The target is the IS66 Orf2 like protein from Chitinophaga.

Target sequence: MLSLAGYNFYLYTHHTDMRMGINGLSAIVRNMMDQDPLNRGVSYLFFNGRRTQVKMLAFEGDGHALYHKRLAQGTFGTPVYD

Starting antibody Fv, numbered sequentially along each chain: VH: QVQLVQSGAEVKKPGESVKVSCKASGYTFTYYFSHWVRQAPGQGLEWMGWIHPGEGFTQYNEKFKGRVTITADKSTSTAYMELSSLRSEDTAVYYCARLQVRRAYWGQGTTVTVSS VL: DIQMTQSPSSLSASVGDRVTITCKASQNIYKGLAWYQQKPGKAPKLLISSASTLQSGVPSRFSGSGSGTDFTLTISSLQPEDFATYFCQQNESLLFTFGQGTKVEIK

Folding the sequences together gives this model.
Amino acid sequence: MLSLAGYNFYLYTHHTDMRMGINGLSAIVRNMMDQDPLNRGVSYLFFNGRRTQVKMLAFEGDGHALYHKRLAQGTFGTPVYD
Amino acid sequence: QVQLVQSGAEVKKPGESVKVSCKASGYTFTYYFSHWVRQAPGQGLEWMGWIHPGEGFTQYNEKFKGRVTITADKSTSTAYMELSSLRSEDTAVYYCARLQVRRAYWGQGTTVTVSS
Amino acid sequence: DIQMTQSPSSLSASVGDRVTITCKASQNIYKGLAWYQQKPGKAPKLLISSASTLQSGVPSRFSGSGSGTDFTLTISSLQPEDFATYFCQQNESLLFTFGQGTKVEIK
Repeated sequence: MLSLAGYNFYLYTHHTDMRMGINGLSAIVRNMMDQDPLNRGVSYLFFNGRRTQVKMLAFEGDGHALYHKRLAQGTFGTPVYD
Repeated sequence: QVQLVQSGAEVKKPGESVKVSCKASGYTFTYYFSHWVRQAPGQGLEWMGWIHPGEGFTQYNEKFKGRVTITADKSTSTAYMELSSLRSEDTAVYYCARLQVRRAYWGQGTTVTVSS
Repeated sequence: DIQMTQSPSSLSASVGDRVTITCKASQNIYKGLAWYQQKPGKAPKLLISSASTLQSGVPSRFSGSGSGTDFTLTISSLQPEDFATYFCQQNESLLFTFGQGTKVEIK
């Protein structure tokens, strides 16, 4: 069971191709967000251009978990910047 | 030590294709995007595209309208850039690069000359 | 595409001069801007990342400032080895774009 309670969330602010898996998204974290994809207690958020899909990448200590949600209708709201 | 070593200079005629190689060493090739950037004589730098070698995913500058193809061979840690339907304005130095927000590593450049 | 407009295109300066180069983005890139130095026949060298962070080994006379759309590279006291072409580059988007370059020449 995936639990993200207490995680800090970081938004990648540019459109992401949802065909990218764990390795590709980890490369974005490493190369474009200047962060370590192995950081514990951190989750990284990625949206497609239409904002109909989100992927969330989290390191759980023994591996990465990738959560992928696609809306049946509508779009995700505009992210709040920290 | 990170190194990017490119193939040698090419002389081509209009309408031909060129394929430039870039051998990476000193890092895990599949962890980083491999970029291609060109520079025409006396001109600025022009980004052409990137590949993620681990998944084979690519993104290209729209200017090249499907003339550019970027590939990678994980077993040899080598990236390739192929530019087809060459024109005289494609005469440039072509660089491969590992570009990150806080780090950059560049190949030595490959001169491609397109002459009629 | 995010367009990067650099100015001036060239300038002449003497050793010891303060040099300022500007770069303007066509849309907000936050601090997603890098500055490169390039000498003839050589690949570009990264000087400054994230608008203002100096790369290891780059002299402290180089500094960068700005965020959003307006950015500046400053060389506080120009040295002989600083005669080169300087490029800004946005990396806020994975569709990278470069400024046209600024050639700094000896007066």

All structures and binding outcomes here are computed predictions, not laboratory measurements.

Q: What happens with light-chain S93R and L94P, in CDR-L3?

A: Predicted binding is weaker. Ser93 rested against target His14, and Leu94 against target Ile28 and Met32. The variant cannot be placed reliably; proline may distort the loop, but either substitution could be responsible. The starting antibody remains the working design.

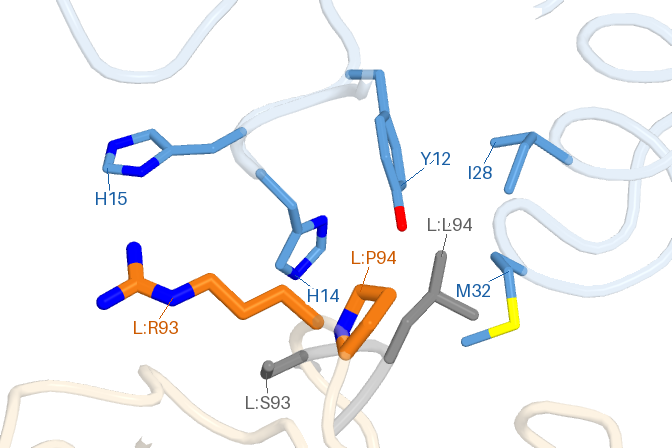
Light-chain S93R and L94P, with old side chains gray, new ones orange, and target residues including His14, Ile28 and Met32 blue. Here and below, any dashes link polar atoms that lie close in one sampled model; the discussion ignores those that don't recur across predictions.

Q: How does heavy-chain Y32N, in CDR-H1, fare?

A: Computed binding goes down, so Tyr32 stays. Its ring lay against target Arg30 and Asn31. No dependable complex emerges with asparagine, which is probably too small to cover that patch.

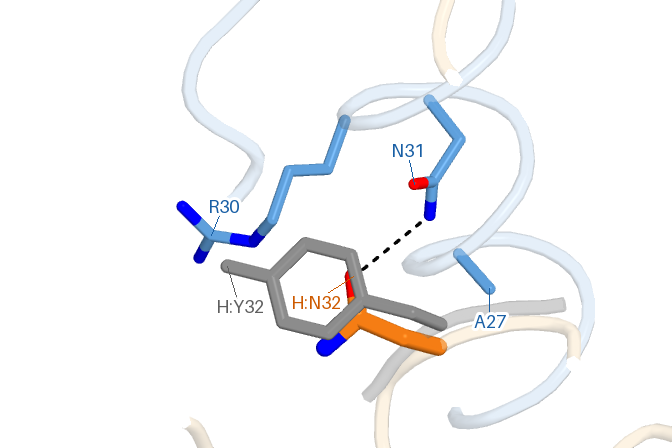
Heavy-chain Y32N beside target Ala27, Arg30 and Asn31.

Q: And next door, heavy-chain Y31T?

A: The calculation disfavors it, and it is dropped. Tyr31 leaned on target Arg30 while its backbone hydrogen-bonded to target Asn31. The variant's placement is uncertain, but a broad ring plausibly suits the long arginine better than a short threonine does.

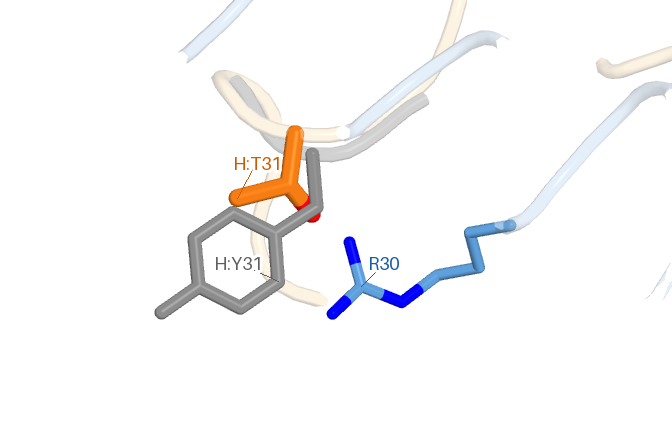
Heavy-chain Y31T beside target Arg30.

Q: What if heavy-chain Q100L, in CDR-H3, joins light-chain L94A and F96G?

A: Predicted binding weakens, and none is kept. Gln100 met target Asn31, Leu94 covered target Ile28 and Met32, and Phe96 also reached that methionine. Shrinking two hydrophobic side chains could uncover this patch, though three substitutions and no trustworthy structure leave the cause open.

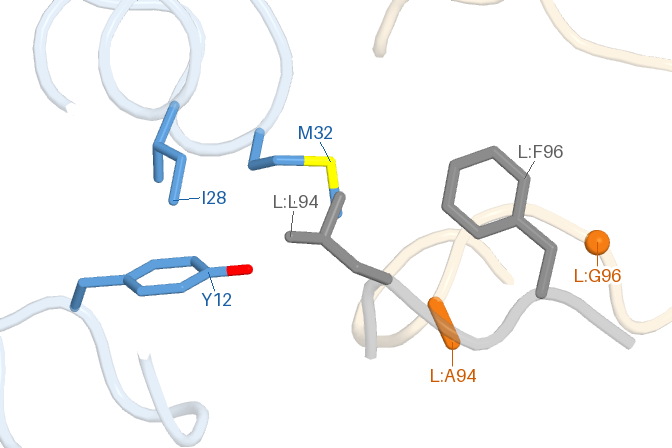
Light-chain L94A and F96G near target Tyr12, Ile28 and Met32.

Q: What does light-chain F96K do alone?

A: Computed binding falls, so Phe96 remains. Its ring touched target Met32, whereas the lysine variant has no clear binding mode. A charged side chain is probably a poor partner for nonpolar methionine.

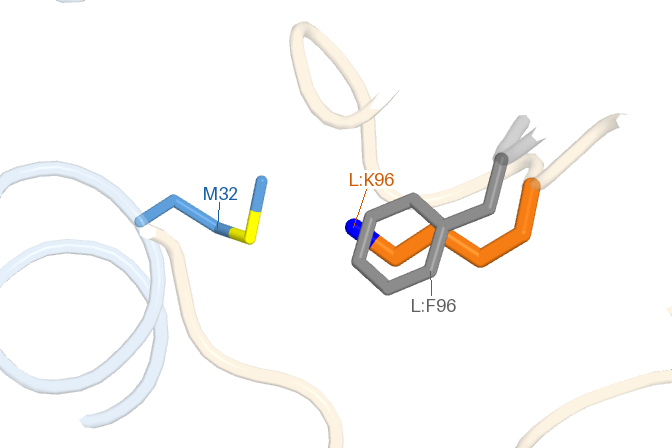
Light-chain F96K beside target Met32.

Q: What about heavy-chain Y32L with light-chain N91I?

A: The pair is disfavored by the calculation and set aside. Tyr32 contacted target Arg30 and Asn31, while Asn91 only grazed target Met32. The new contacts are uncertain. A preference for tyrosine at heavy-chain 32 would fit both rounds there, though N91I may contribute.

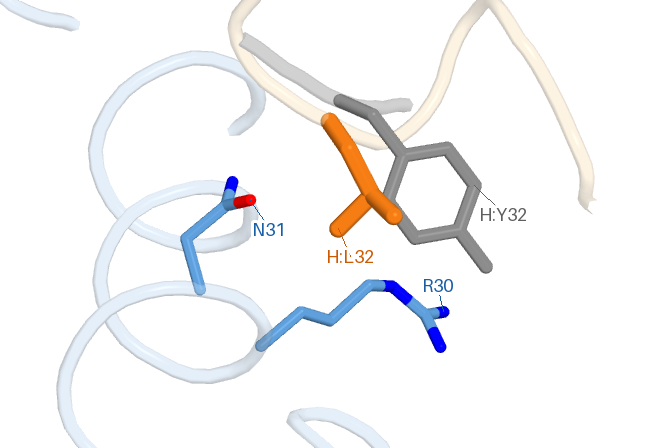
Heavy-chain Y32L beside target Arg30 and Asn31.

Q: Where does heavy-chain H52E, in CDR-H2, lead?

A: Predicted binding is much stronger, and this becomes the working design. His52 lay against target Asn23 and Ala27. Glu52 meets Gly24 and Ala27 on the same helix, and heavy-chain Phe33 gains a backbone hydrogen bond to target Asn31. A slimmer, flexible side chain may let the helix settle better, but these small shifts do not fully explain so large a gain.

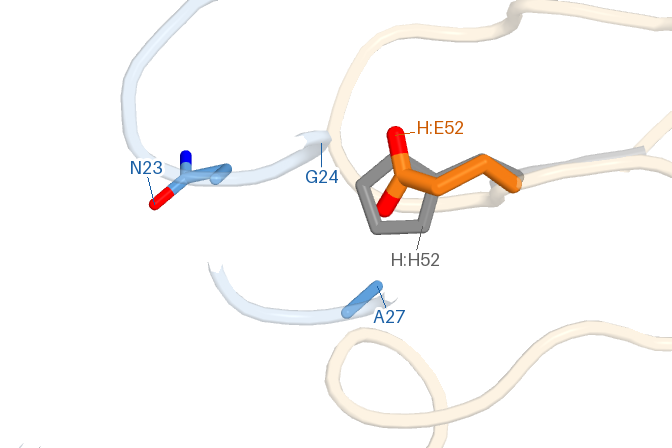
Heavy-chain H52E near target Asn23, Gly24 and Ala27.

Q: What comes of heavy-chain Y31W plus light-chain E92Y?

A: Computed binding goes up, and both are carried forward. Trp31 preserves the contact with target Arg30 and the backbone bond to target Asn31. Tyr92 trades glutamate's hydrogen bonds to target Thr13 and His14 for packing against both. Added aromatic surface may help, but neither substitution is tested alone.

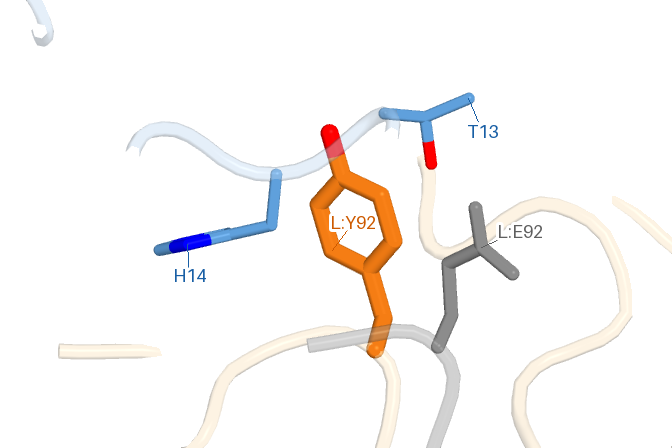
Light-chain E92Y beside target Thr13 and His14.

Q: What if that light-chain position changes again, with Y92T?

A: Predicted binding is about the same, so Tyr92 stays. Where the ring covered target Thr13 and His14, threonine merely brushes target Tyr12, His14 and Met32. Meanwhile, heavy-chain Trp50 regains a contact with target Met20. Either that compensates or the tyrosine ring contributes little.

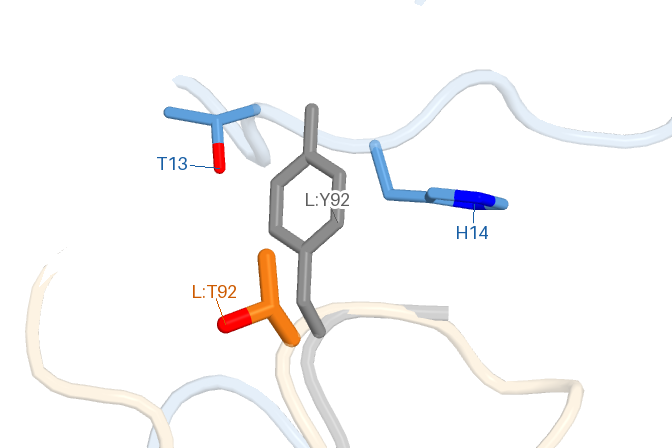
Light-chain Y92T beside target Thr13 and His14.

Q: How do heavy-chain F57I and light-chain L94M perform together?

A: The calculation favors them, and both enter the working design. Their partners are unchanged: target Arg19 and Met20 for Ile57, and target Ile28 and Met32 for Met94. Heavy-chain Trp50 picks up target Met20, and heavy-chain Thr58 adds a backbone hydrogen bond to target Arg19. The reshaped hydrophobic side chains may fit more closely, though the credit cannot be divided.

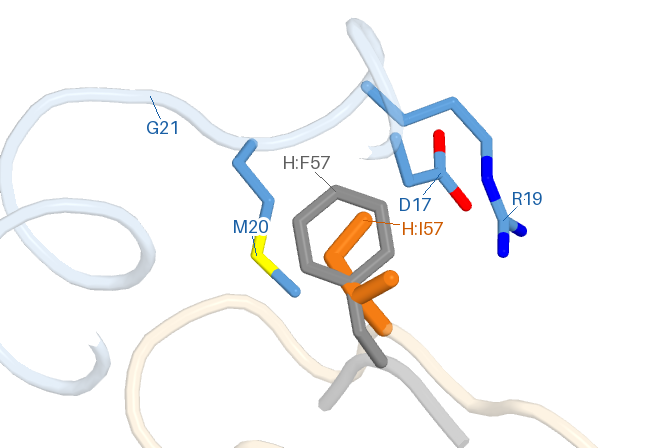
Heavy-chain F57I near target Asp17, Arg19, Met20 and Gly21.

Q: And heavy-chain Q100T with light-chain Y30S, in CDR-L1?

A: Computed binding holds roughly level, and neither is adopted in this round. Threonine touches target Asn31 as glutamine did, and light-chain position 30 has no lasting target contact either way. That may be why little changes.

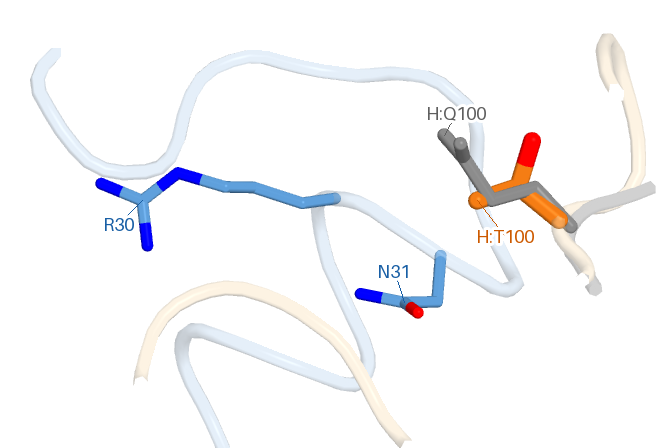
Heavy-chain Q100T beside target Arg30 and Asn31.

Q: What follows from heavy-chain E55F and I57A, both in CDR-H2?

A: Predicted binding is far weaker, and the pair is discarded. Glu55 hydrogen-bonded to the target backbone from Gly21 through Gly24, and Ile57 covered target Arg19 and Met20. Neither replacement holds a steady contact. Heavy-chain Phe33 and Trp50 both lose target Met20, and Phe33 also loses target Ile28, although heavy-chain Glu52 regains target Ala27. A carboxylate suits the exposed backbone amides where a helix begins, so its removal probably accounts for part of the drop.

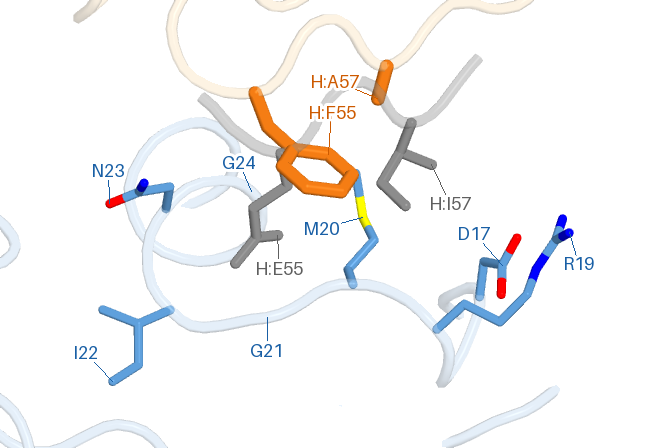
Heavy-chain E55F and I57A near target Asp17 and Arg19 through Gly24.

Q: What about heavy-chain W50Y, G54I and Q100T at once?

A: Computed binding rises, and all three join the working design. Tyr50 keeps tryptophan's contact with target Met20, and Thr100 still meets target Asn31. Ile54 presses against target Asn23, which glycine scarcely reached, and heavy-chain Gln59 gains a hydrogen bond to target Asp17. Since Q100T appeared in a neutral round, the CDR-H2 substitutions seem the likelier contributors.

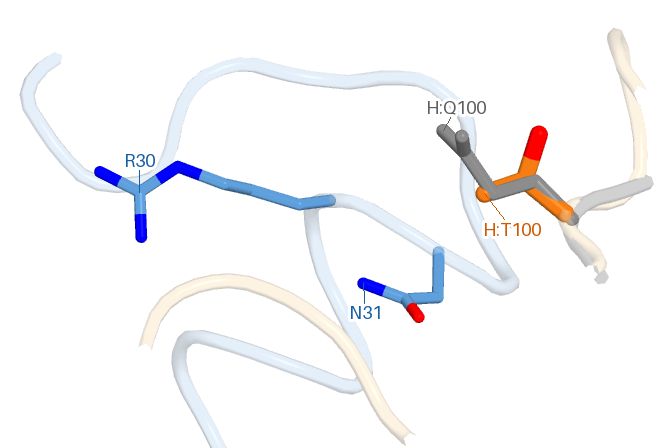
Heavy-chain Q100T near target Arg30 and Asn31.

Q: How does heavy-chain F33Y fare alongside light-chain Y92G?

A: The calculation disfavors the pair, so neither is kept. Phe33 spanned target Met20, Ala27, Ile28 and Asn31; tyrosine gives up Met20 and Ile28 and reaches Met32. Gly92 loses the ring's packing and makes only a backbone bond to target His14. Other contacts come and go, with heavy-chain Tyr50 also losing target Met20. The added hydroxyl may sit badly in a nonpolar site, though glycine could also loosen CDR-L3.

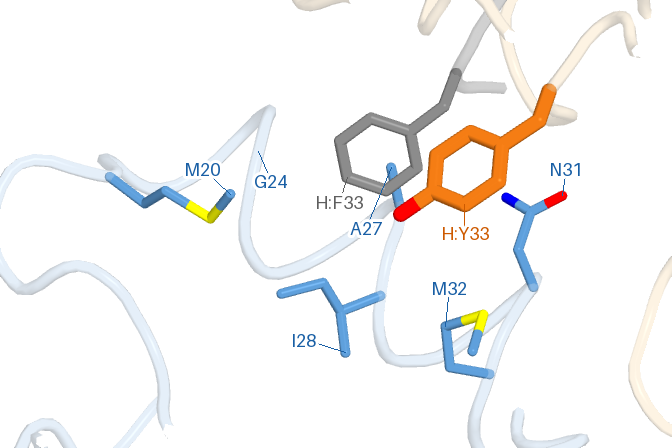
Heavy-chain F33Y among target Met20, Ala27, Ile28, Asn31 and Met32.

Q: And heavy-chain F33D with light-chain N91W?

A: Computed binding goes down sharply, leaving the working design unchanged. Phe33 lay along the target helix, while Asn91 skimmed target Met32, and the variant yields no reliable arrangement. Aspartate would bring charge to a hydrophobic patch, and tryptophan might crowd its neighbors.

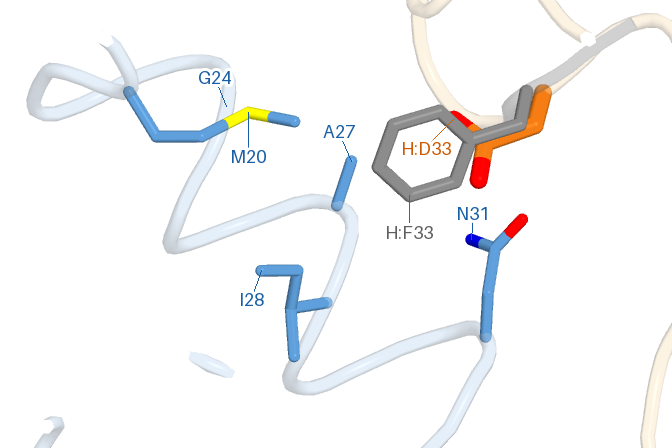
Heavy-chain F33D, overlaid on the earlier design's pose, near target Met20, Ala27, Ile28 and Asn31.

Q: What does heavy-chain I57E do by itself?

A: Predicted binding is weaker, so Ile57 stays. Glutamate fails to maintain isoleucine's contacts with target Arg19 and Met20, despite the arginine's opposite charge. Heavy-chain Phe33 and Tyr50 lose target Met20, and Phe33 loses target Ile28, while heavy-chain Val101 gains target Asp34. Nonpolar bulk here appears to support the whole cluster around Met20.

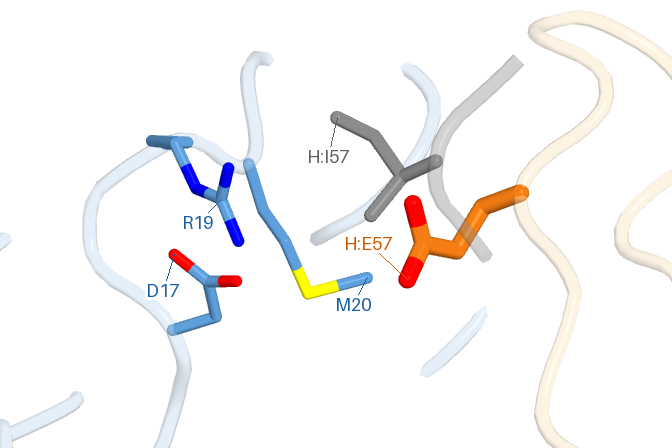
Heavy-chain I57E near target Asp17, Arg19 and Met20.

Q: What happens with heavy-chain F33H and Y50D?

A: They are strongly disfavored by the calculation, and both are dropped. Of phenylalanine's target partners, His33 retains only Asn31, and Asp50 loses tyrosine's hold on target Met20. Heavy-chain Tyr32, Glu52 and Glu55 also shed contacts. Polar replacements probably leave the hydrophobic patch poorly covered, though their separate effects are unknown.

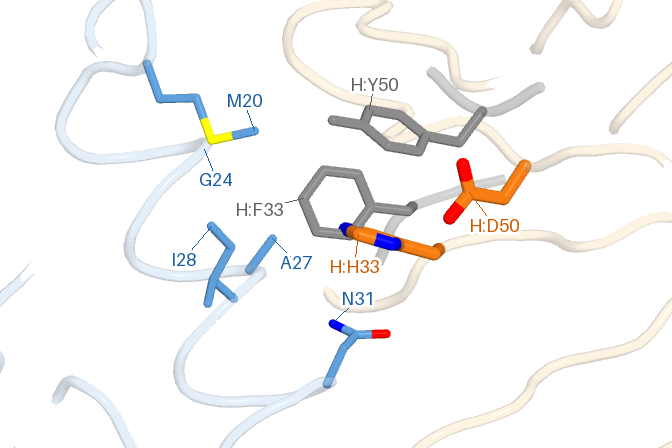
Heavy-chain F33H and Y50D near target Met20, Ala27, Ile28 and Asn31.

The best design overall carries heavy-chain Y31W, W50Y, H52E, G54I, F57I and Q100T, with light-chain E92Y and L94M. Its predicted binding is far stronger than the starting antibody's, and its interface is modelled with confidence.

Final sequence: VH: QVQLVQSGAEVKKPGESVKVSCKASGYTFTWYFSHWVRQAPGQGLEWMGYIEPIEGITQYNEKFKGRVTITADKSTSTAYMELSSLRSEDTAVYYCARLTVRRAYWGQGTTVTVSS VL: DIQMTQSPSSLSASVGDRVTITCKASQNIYKGLAWYQQKPGKAPKLLISSASTLQSGVPSRFSGSGSGTDFTLTISSLQPEDFATYFCQQNYSMLFTFGQGTKVEIK

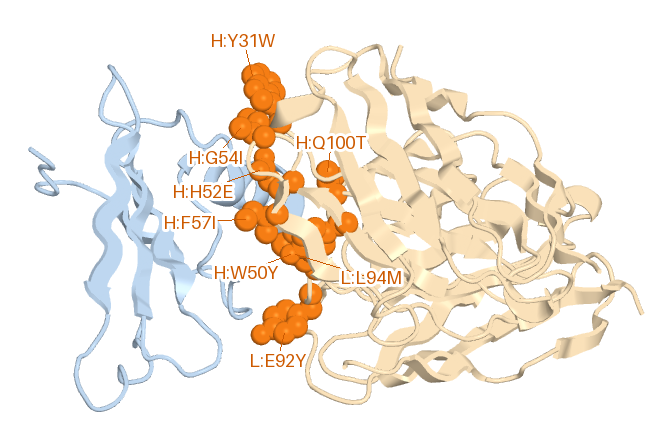
The whole final complex, with the target pale blue, the binder pale orange, and side chains that differ from the start as orange spheres.

For this target, the predictions favor nonpolar cover over Met20, Ala27, Ile28 and Met32, supplied by heavy-chain Phe33, Tyr50 and Ile57 and light-chain Met94 and Phe96. Near the start of the target helix they favor heavy-chain Glu52, the one gain traced to a single substitution, alongside Glu55 for backbone hydrogen bonds and possibly Ile54 for packing. Aromatic rings at heavy-chain 31 and 32 suit target Arg30 and Asn31. Heavy-chain Val101 bonds backbone to backbone with target Asn31, and heavy-chain Arg102 forms a salt bridge with target Asp34, though neither is varied here.

The calculations tolerate tyrosine or threonine at light-chain 92, and glutamine or threonine at heavy-chain 100. They argue against shrinking the CDR-H1 rings or putting charge into the hydrophobic contacts and, on the evidence of combined substitutions, against replacing heavy-chain Phe33 or Glu55.